Side-chain substitutions in a nanobody against an Escherichia coli primase/helicase domain protein

The starting design was a nanobody (VHH) that sat with its CDR2 and CDR3 loops against a largely helical surface of the target, the DNA primase/helicase Gp4 N-terminal bacteriophage T7-like domain-containing protein of Escherichia coli. All structures and binding effects here were predicted by a model, so experiments might show something different.

Target sequence: MHTKTNTTHARSYILAVVKAAEGQWPLILPRLVIDVPPVGQGGPCPACGGDDRFTFDDKEGRGTFICRKCPDETDAYYQAGDGLELVRRVASVRFGSPVSTYQAARLVGNVLGIVEATPTQGAI

Starting nanobody: QVQLQESGGGLVQAGGSLRLTCALSERISSNPVLGWFRQPPGKEREFVASLNLLLGITHYTDSVKGRFTISRDNAENTLYLQMNSLKTEDTAVYYCAATNGLLSFHFLSYAYWGQGTQVTVSS

This is the structural model for those sequences.
């Protein structure tokens, strides 16, 4: 069962971060200490480890990847994803517990310097 | 620059409890990851616990899970480590630390450090 927050704030923030991250993934990932092989080359997966199972192809600047070995999480199965999903997976492994898409967006947004809007649209 | 000052260390019997306090001199938001480390006699500093204010996640090294609790007081700019069920192997100098490095638990990733407070657990 896929569970996604239904809050308008979280969804809007995720979309803003994904948009801002377009074309920036090769700069974002090292700042989070996430190592990927050169674009188009196979190599070790930064989430699951192991050689020759991971490719970072960054299609259309979206940070896209495939890993043939990454295990399903309880709420999702997929071998491929975008840059935000890569961050989510790596963070989940490092904390030893699931990290949500919204939390991953907060990591990326912090790297990019994106101020997170509040319901009051606070300009503080 | 963040200045950190620990207090609350001391001598305590095994099985006892102790609460460490870390006063921060600057606002916490510039360094969203707060942590406690310890250095046992003759050993390298090791990770104990972190509070990631950006994600709202606490993380603990395995040897302290269920016994130690990291927390903070938003109003007083203060970080705490509540240590229960203390063991002699918890004897160390304890440090609070802060960083904007979001996904690492190694001491080399932390930018700002307190002076340390000694915790000694007697058998």
């Amino acid at each position: 069962m896929h569970t996604k927050t239904n809050t308008t704030h979280a969804r809007s923030y995720i979309l803003a971060v994904v948009k801002a991250a377009e074309g920036q993934w090769p700069l974002i990932l090292p700042r989070l200490v996430i190592d990927v092989p050169p674009v188009g080359q196979g190599g070790p997966c930064p989430a699951c480890g192991g050689d020759d199972r991971f490719t970072f192809d960054d299609k259309e600047g979206r940070g896209t990847f495939i890993c043939r070995k990454c295990p399903d999480e309880t709420d999702a199965y997929y071998q491929a994803g975008d840059g935000l999903e890569l961050v989510r997976r790596v963070a989940s492994v490092r904390f030893g517990s699931p990290v949500s898409t919204y939390q991953a967006a907060r990591l990326v947004g912090n790297v990019l310097g994106i101020v997170e809007a509040t319901p009051t649209q606070g300009a503080i | 620059q963040v200045q950190l000052q620990e207090s609350g260390g001391g001598l305590v019997q095994a099985g006892g409890s102790l609460r460490l306090t870390c006063a921060l001199s600057e606002r916490i938001s510039s360094n969203p990851v707060l942590g406690w480390f310890r250095q046992p006699p003759g050993k390298e500093r090791e990770f104990v616990a972190s509070l990631n204010l950006l994600l709202g996640i606490t993380h603990y090294t395995d040897s302290v899970k269920g016994r130690f609790t990291i927390s903070r007081d938003n109003a007083e700019n203060t970080l705490y480590l509540q240590m229960n069920s203390l063991k002699t192997e918890d004897t160390a100098v304890y440090y609070c630390a802060a960083t904007n490095g979001l996904l690492s638990f190694h001491f080399l990733s932390y930018a700002y450090w307190g002076q340390g407070t000694q915790v000694t657990v007697s058998s």

Residues are numbered sequentially along each chain, not by an antibody scheme. In CDR2, binder L54 lay against target R106, L107 and N110, while binder L55, I57 and H59 gathered around target F95. From CDR3, binder L102 and L103 both met target L107, and binder L103 and F105 also touched F95.

The first variant changed L to I at position 55, where leucine touched target F95, Q103 and L107 and made a backbone hydrogen bond to Q103. The substitution was predicted to be beneficial, and this variant became the current lead. Isoleucine kept the same contacts, so they did not explain the gain, although its branched shape may have suited the site better.

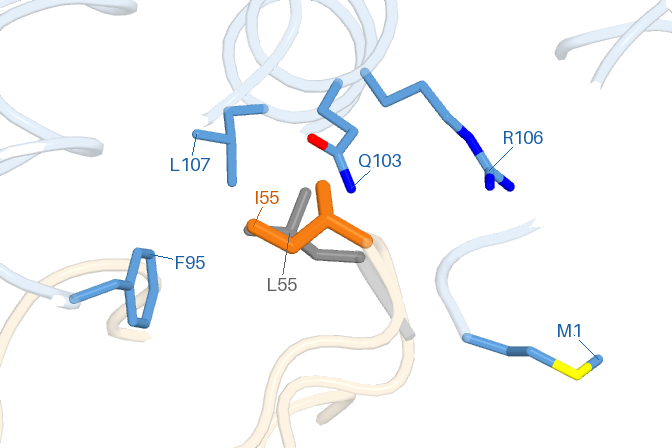
L to I at binder position 55, with the old side chain in gray, the new one in orange, and target residues including F95, Q103 and L107 in blue. Here and below, any dashes link polar atoms that lie close in one sampled model; the text follows the consensus of the predictions, so the two can differ.

Next came Y to F at position 110, a CDR3 residue with no consistent target contact. This was predicted to be strongly deleterious. The variant could not be placed reliably on the target. Contacts offered no explanation, though the tyrosine hydroxyl might have supported the loop's own structure.

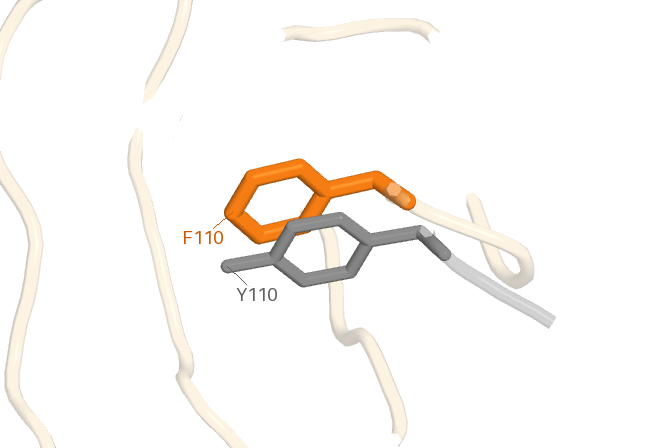
Y to F at binder position 110, with no target residue near enough to be drawn.

In CDR1, P to N at position 32 replaced a proline that only grazed target N110. The modelled interface deteriorated sharply, and no dependable binding arrangement emerged. So marginal a contact did not account for a loss of this size.

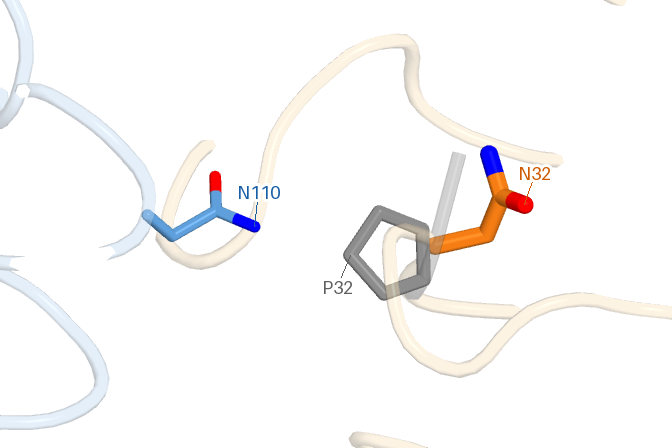
P to N at binder position 32, overlaid on the earlier design's pose beside target N110.

The substitution G to I at position 101 added a side chain where CDR3 had made no steady contact. It was expected to enhance affinity and was carried forward with I55 in the current lead. Isoleucine brushed target R31 and V33, and may have covered a little more surface or restricted a flexible loop.

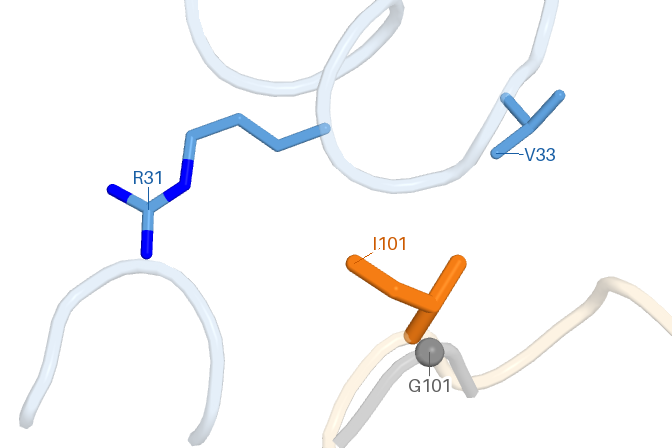
G to I at binder position 101, near target R31 and V33.

Further along CDR3, F to P at position 107 altered another residue without a regular partner on the target. The change was predicted to be neutral and was not kept. Proline made no lasting contact either, suggesting that the interface did not depend on this aromatic ring.

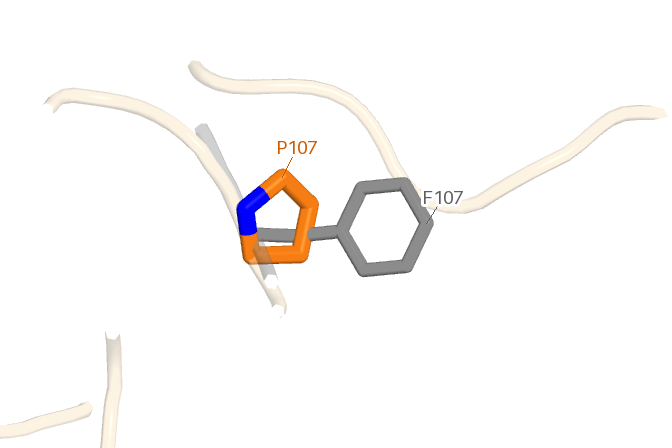
F to P at binder position 107, with no target residue within drawing distance.

Another variant made L to V at position 102, where leucine rested against target L32, L107 and N110. Expected affinity stayed about the same, and the current lead was retained. Valine reached only L107, and binder L54 and L103 lost their packing against target R106 and I34, respectively. These lost contacts apparently mattered little.

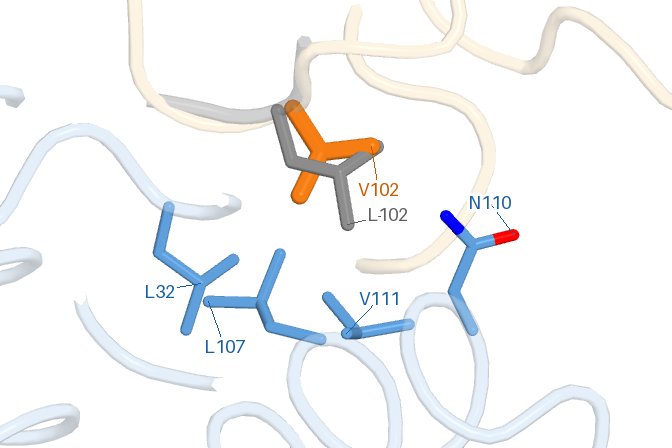
L to V at binder position 102, with target L32, L107, N110 and V111.

Back in CDR2, I to Y at position 55 replaced the isoleucine lying against target F95, Q103 and L107. This was predicted to destabilize the complex severely. The binder's position became uncertain, plausibly because the bulky ring could not fit a space suited to a compact aliphatic side chain.

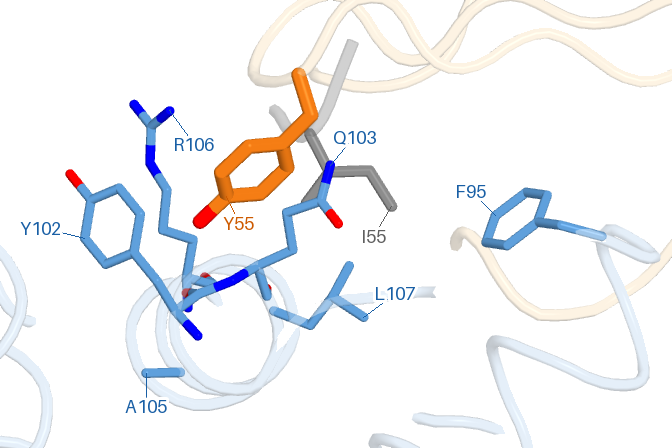
I to Y at binder position 55, superimposed on the earlier design's pose near target F95, Q103, R106 and L107.

The substitution F to E at position 105 exchanged a ring that lay against target R94 and F95 for an acidic group. It was expected to reduce affinity. Glutamate only skimmed R94 and lost F95, although binder H59 gained a hydrogen bond to the R94 backbone. A negative charge near arginine seemed a poor trade for aromatic packing.

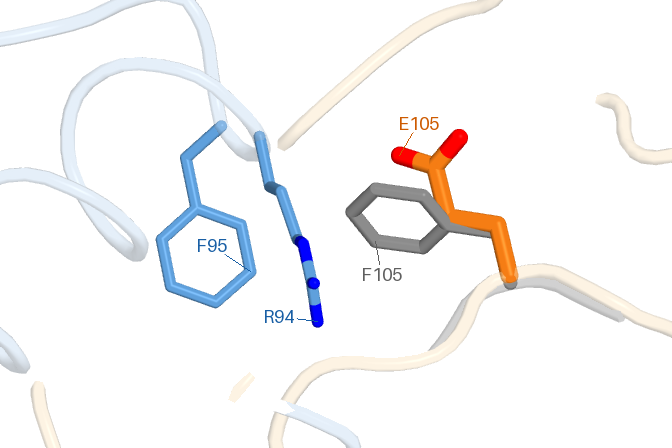
F to E at binder position 105, beside target R94 and F95.

With I to N at position 57, a hydrophobic CDR2 residue touching target F95 became polar. The modelled interface deteriorated. Asparagine still met F95 and added a hydrogen bond to target S97, but that bond probably did not repay the cost of removing water from an amide and giving up nonpolar surface.

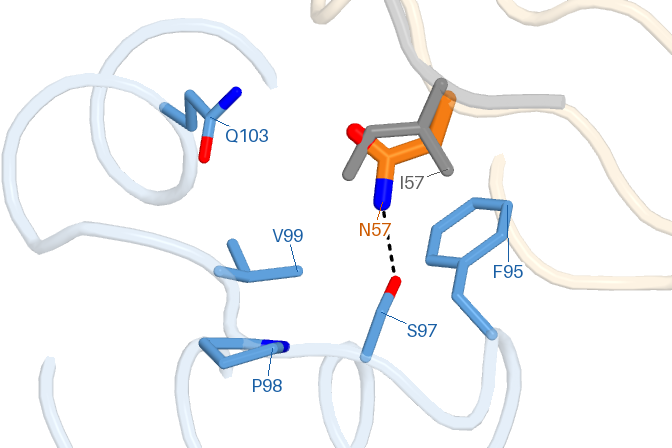
I to N at binder position 57, with target F95, S97, P98, V99 and Q103.

The next variant made I to T at position 55, again altering the contact with target F95, Q103 and L107. It was expected to hurt binding greatly, and no convincing complex was obtained. Threonine branches like isoleucine but is smaller and carries a hydroxyl, so branching alone appeared insufficient.

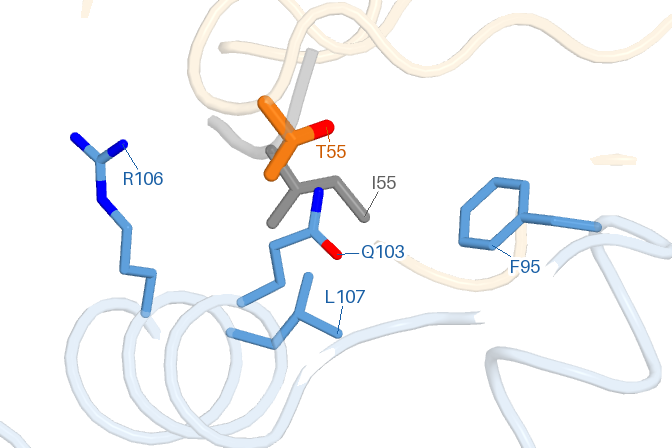
I to T at binder position 55, placed on the earlier design's pose with target F95, Q103, R106 and L107.

In CDR3, L to R at position 103 replaced a leucine that, in the current lead, nestled among target L32, I34, A91, F95 and L107 and made a backbone hydrogen bond to R94. The substitution was predicted to be highly deleterious. The nanobody had no well-defined placement, probably because a long, charged side chain was ill suited to this nonpolar pocket.

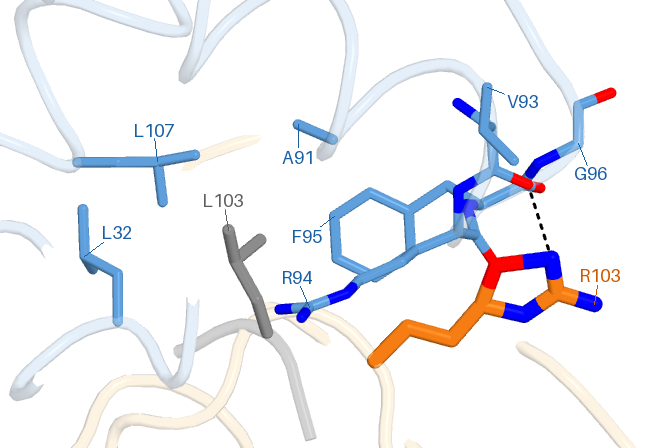
L to R at binder position 103, with target residues including L32, A91, R94, F95 and L107.

The substitution F to L at position 105 put an aliphatic group in place of the ring touching target R94 and F95. It was predicted to destabilize the complex. Leucine made only glancing contact with both residues. Together with the glutamate variant, this suggested that the site needed the reach and flat face of a ring as well as hydrophobicity.

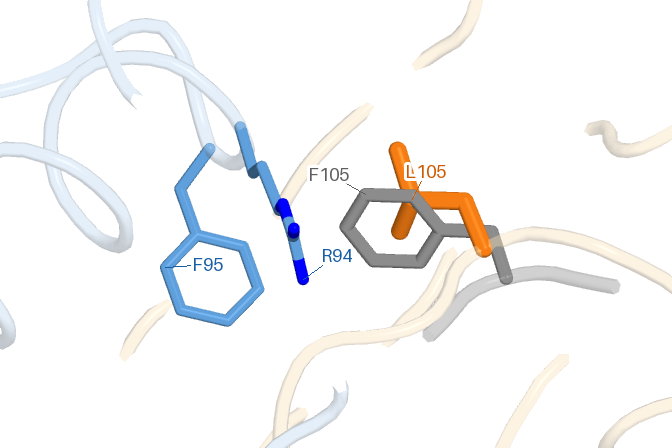
F to L at binder position 105, next to target R94 and F95.

In CDR2, H to Y at position 59 replaced a histidine that leaned on target F95 and hydrogen-bonded to its backbone. The predicted effect was neutral, and histidine stayed. Tyrosine kept the packing without the bond, so either the bond contributed little or the larger ring compensated.

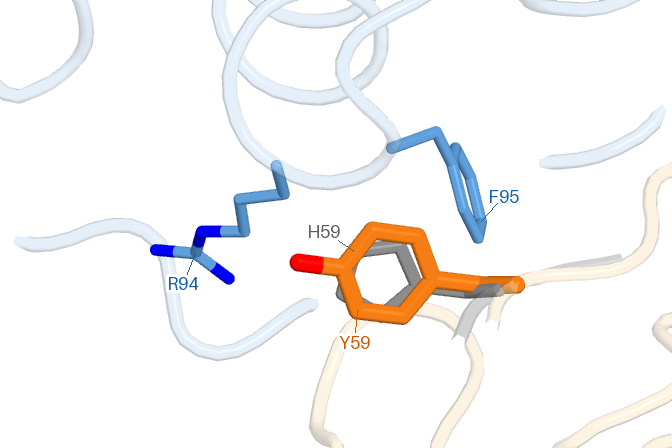
H to Y at binder position 59, with target R94 and F95.

The substitution I to G at position 55 removed the side chain that met target F95, Q103 and L107. It was expected to reduce affinity drastically, and no reliable bound arrangement was found. Glycine presumably left the hydrophobic surface uncovered and may also have loosened CDR2.

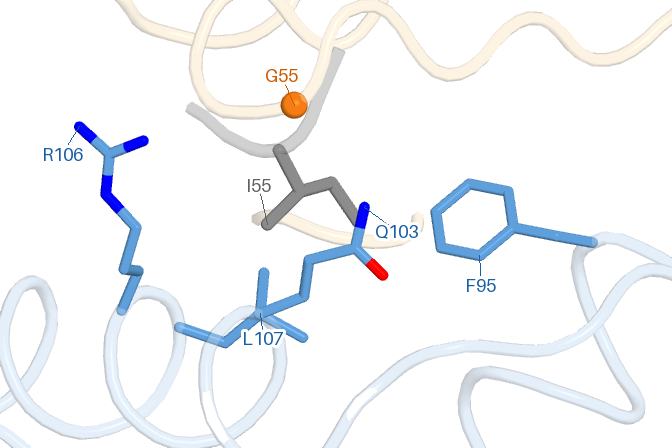
I to G at binder position 55, mapped onto the earlier design's pose near target F95, Q103, R106 and L107.

Another variant made L to W at position 103, enlarging the residue seated among target L32, I34, A91, F95 and L107. The modelled interface deteriorated badly. Tryptophan touched all of these and R94, and it hydrogen-bonded to the L32 backbone, but the backbone bond to R94 disappeared. Binder L54, H59 and L102 also lost their packing against target R106, F95 and L32, respectively. The large ring probably fitted only by displacing its neighbors.

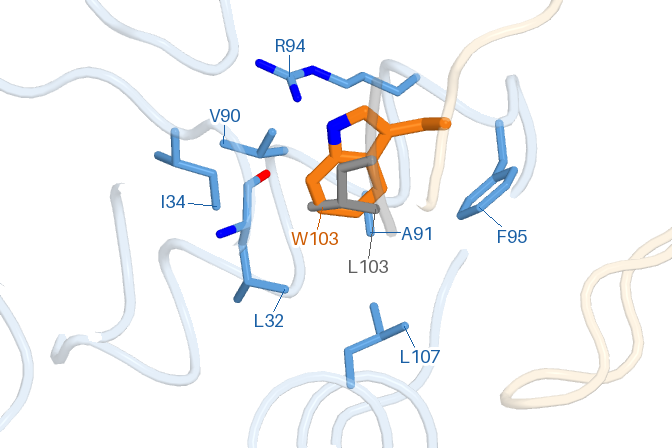
L to W at binder position 103, among target residues including L32, I34, A91, R94, F95 and L107.

The substitution P to N at position 32 was then repeated with I101 present, the proline still lightly touching target N110. This time it was predicted to be neutral, and it was not kept. Asparagine made the same faint contact. I101 may have made the design more tolerant, or the predictions may simply have varied; the contacts did not settle the matter.

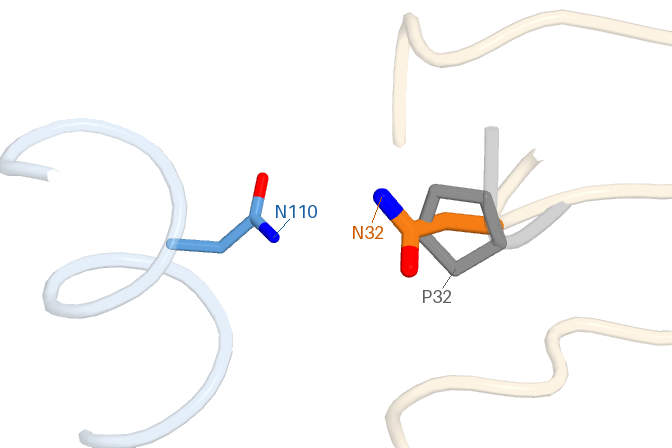
P to N at binder position 32, beside target N110.

The best design overall carried L to I at position 55 and G to I at position 101. Together they were predicted to stabilize the complex greatly relative to the start, and the interface was modelled with confidence.

Final nanobody: QVQLQESGGGLVQAGGSLRLTCALSERISSNPVLGWFRQPPGKEREFVASLNLLIGITHYTDSVKGRFTISRDNAENTLYLQMNSLKTEDTAVYYCAATNILLSFHFLSYAYWGQGTQVTVSS

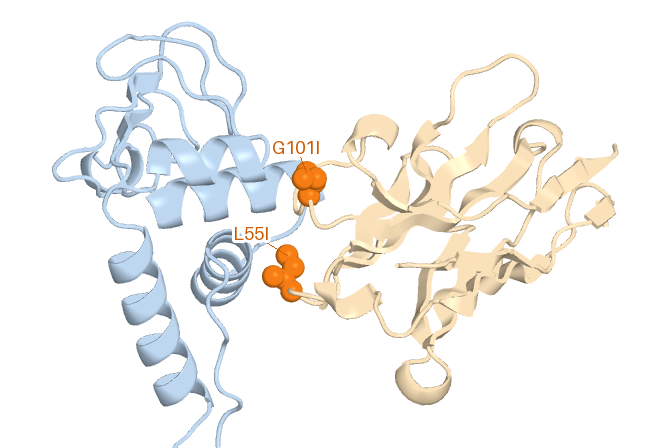
The whole final complex, with the target in pale blue, the binder in pale orange, and the changed side chains I55 and I101 as orange spheres.

The predictions favored a binder that surrounded target F95 and L107 with closely fitting nonpolar side chains. Binder position 55 did best with isoleucine, followed by leucine, and position 103 with leucine. Position 57 favored isoleucine over a polar amide, and position 105 an aromatic ring against target R94 and F95. Isoleucine at position 101 was expected to help at the edge of the site. Binder L54 also formed part of the interface but was never varied, while positions 59 and 102 tolerated conservative substitutions.

The predictions disfavored tyrosine, threonine or glycine at binder position 55, arginine or tryptophan at 103, and loss of the ring at 105. They also argued against giving up hydrophobic fit for an extra hydrogen bond, and against assuming that a residue outside the contact surface, such as binder Y110, was free to change.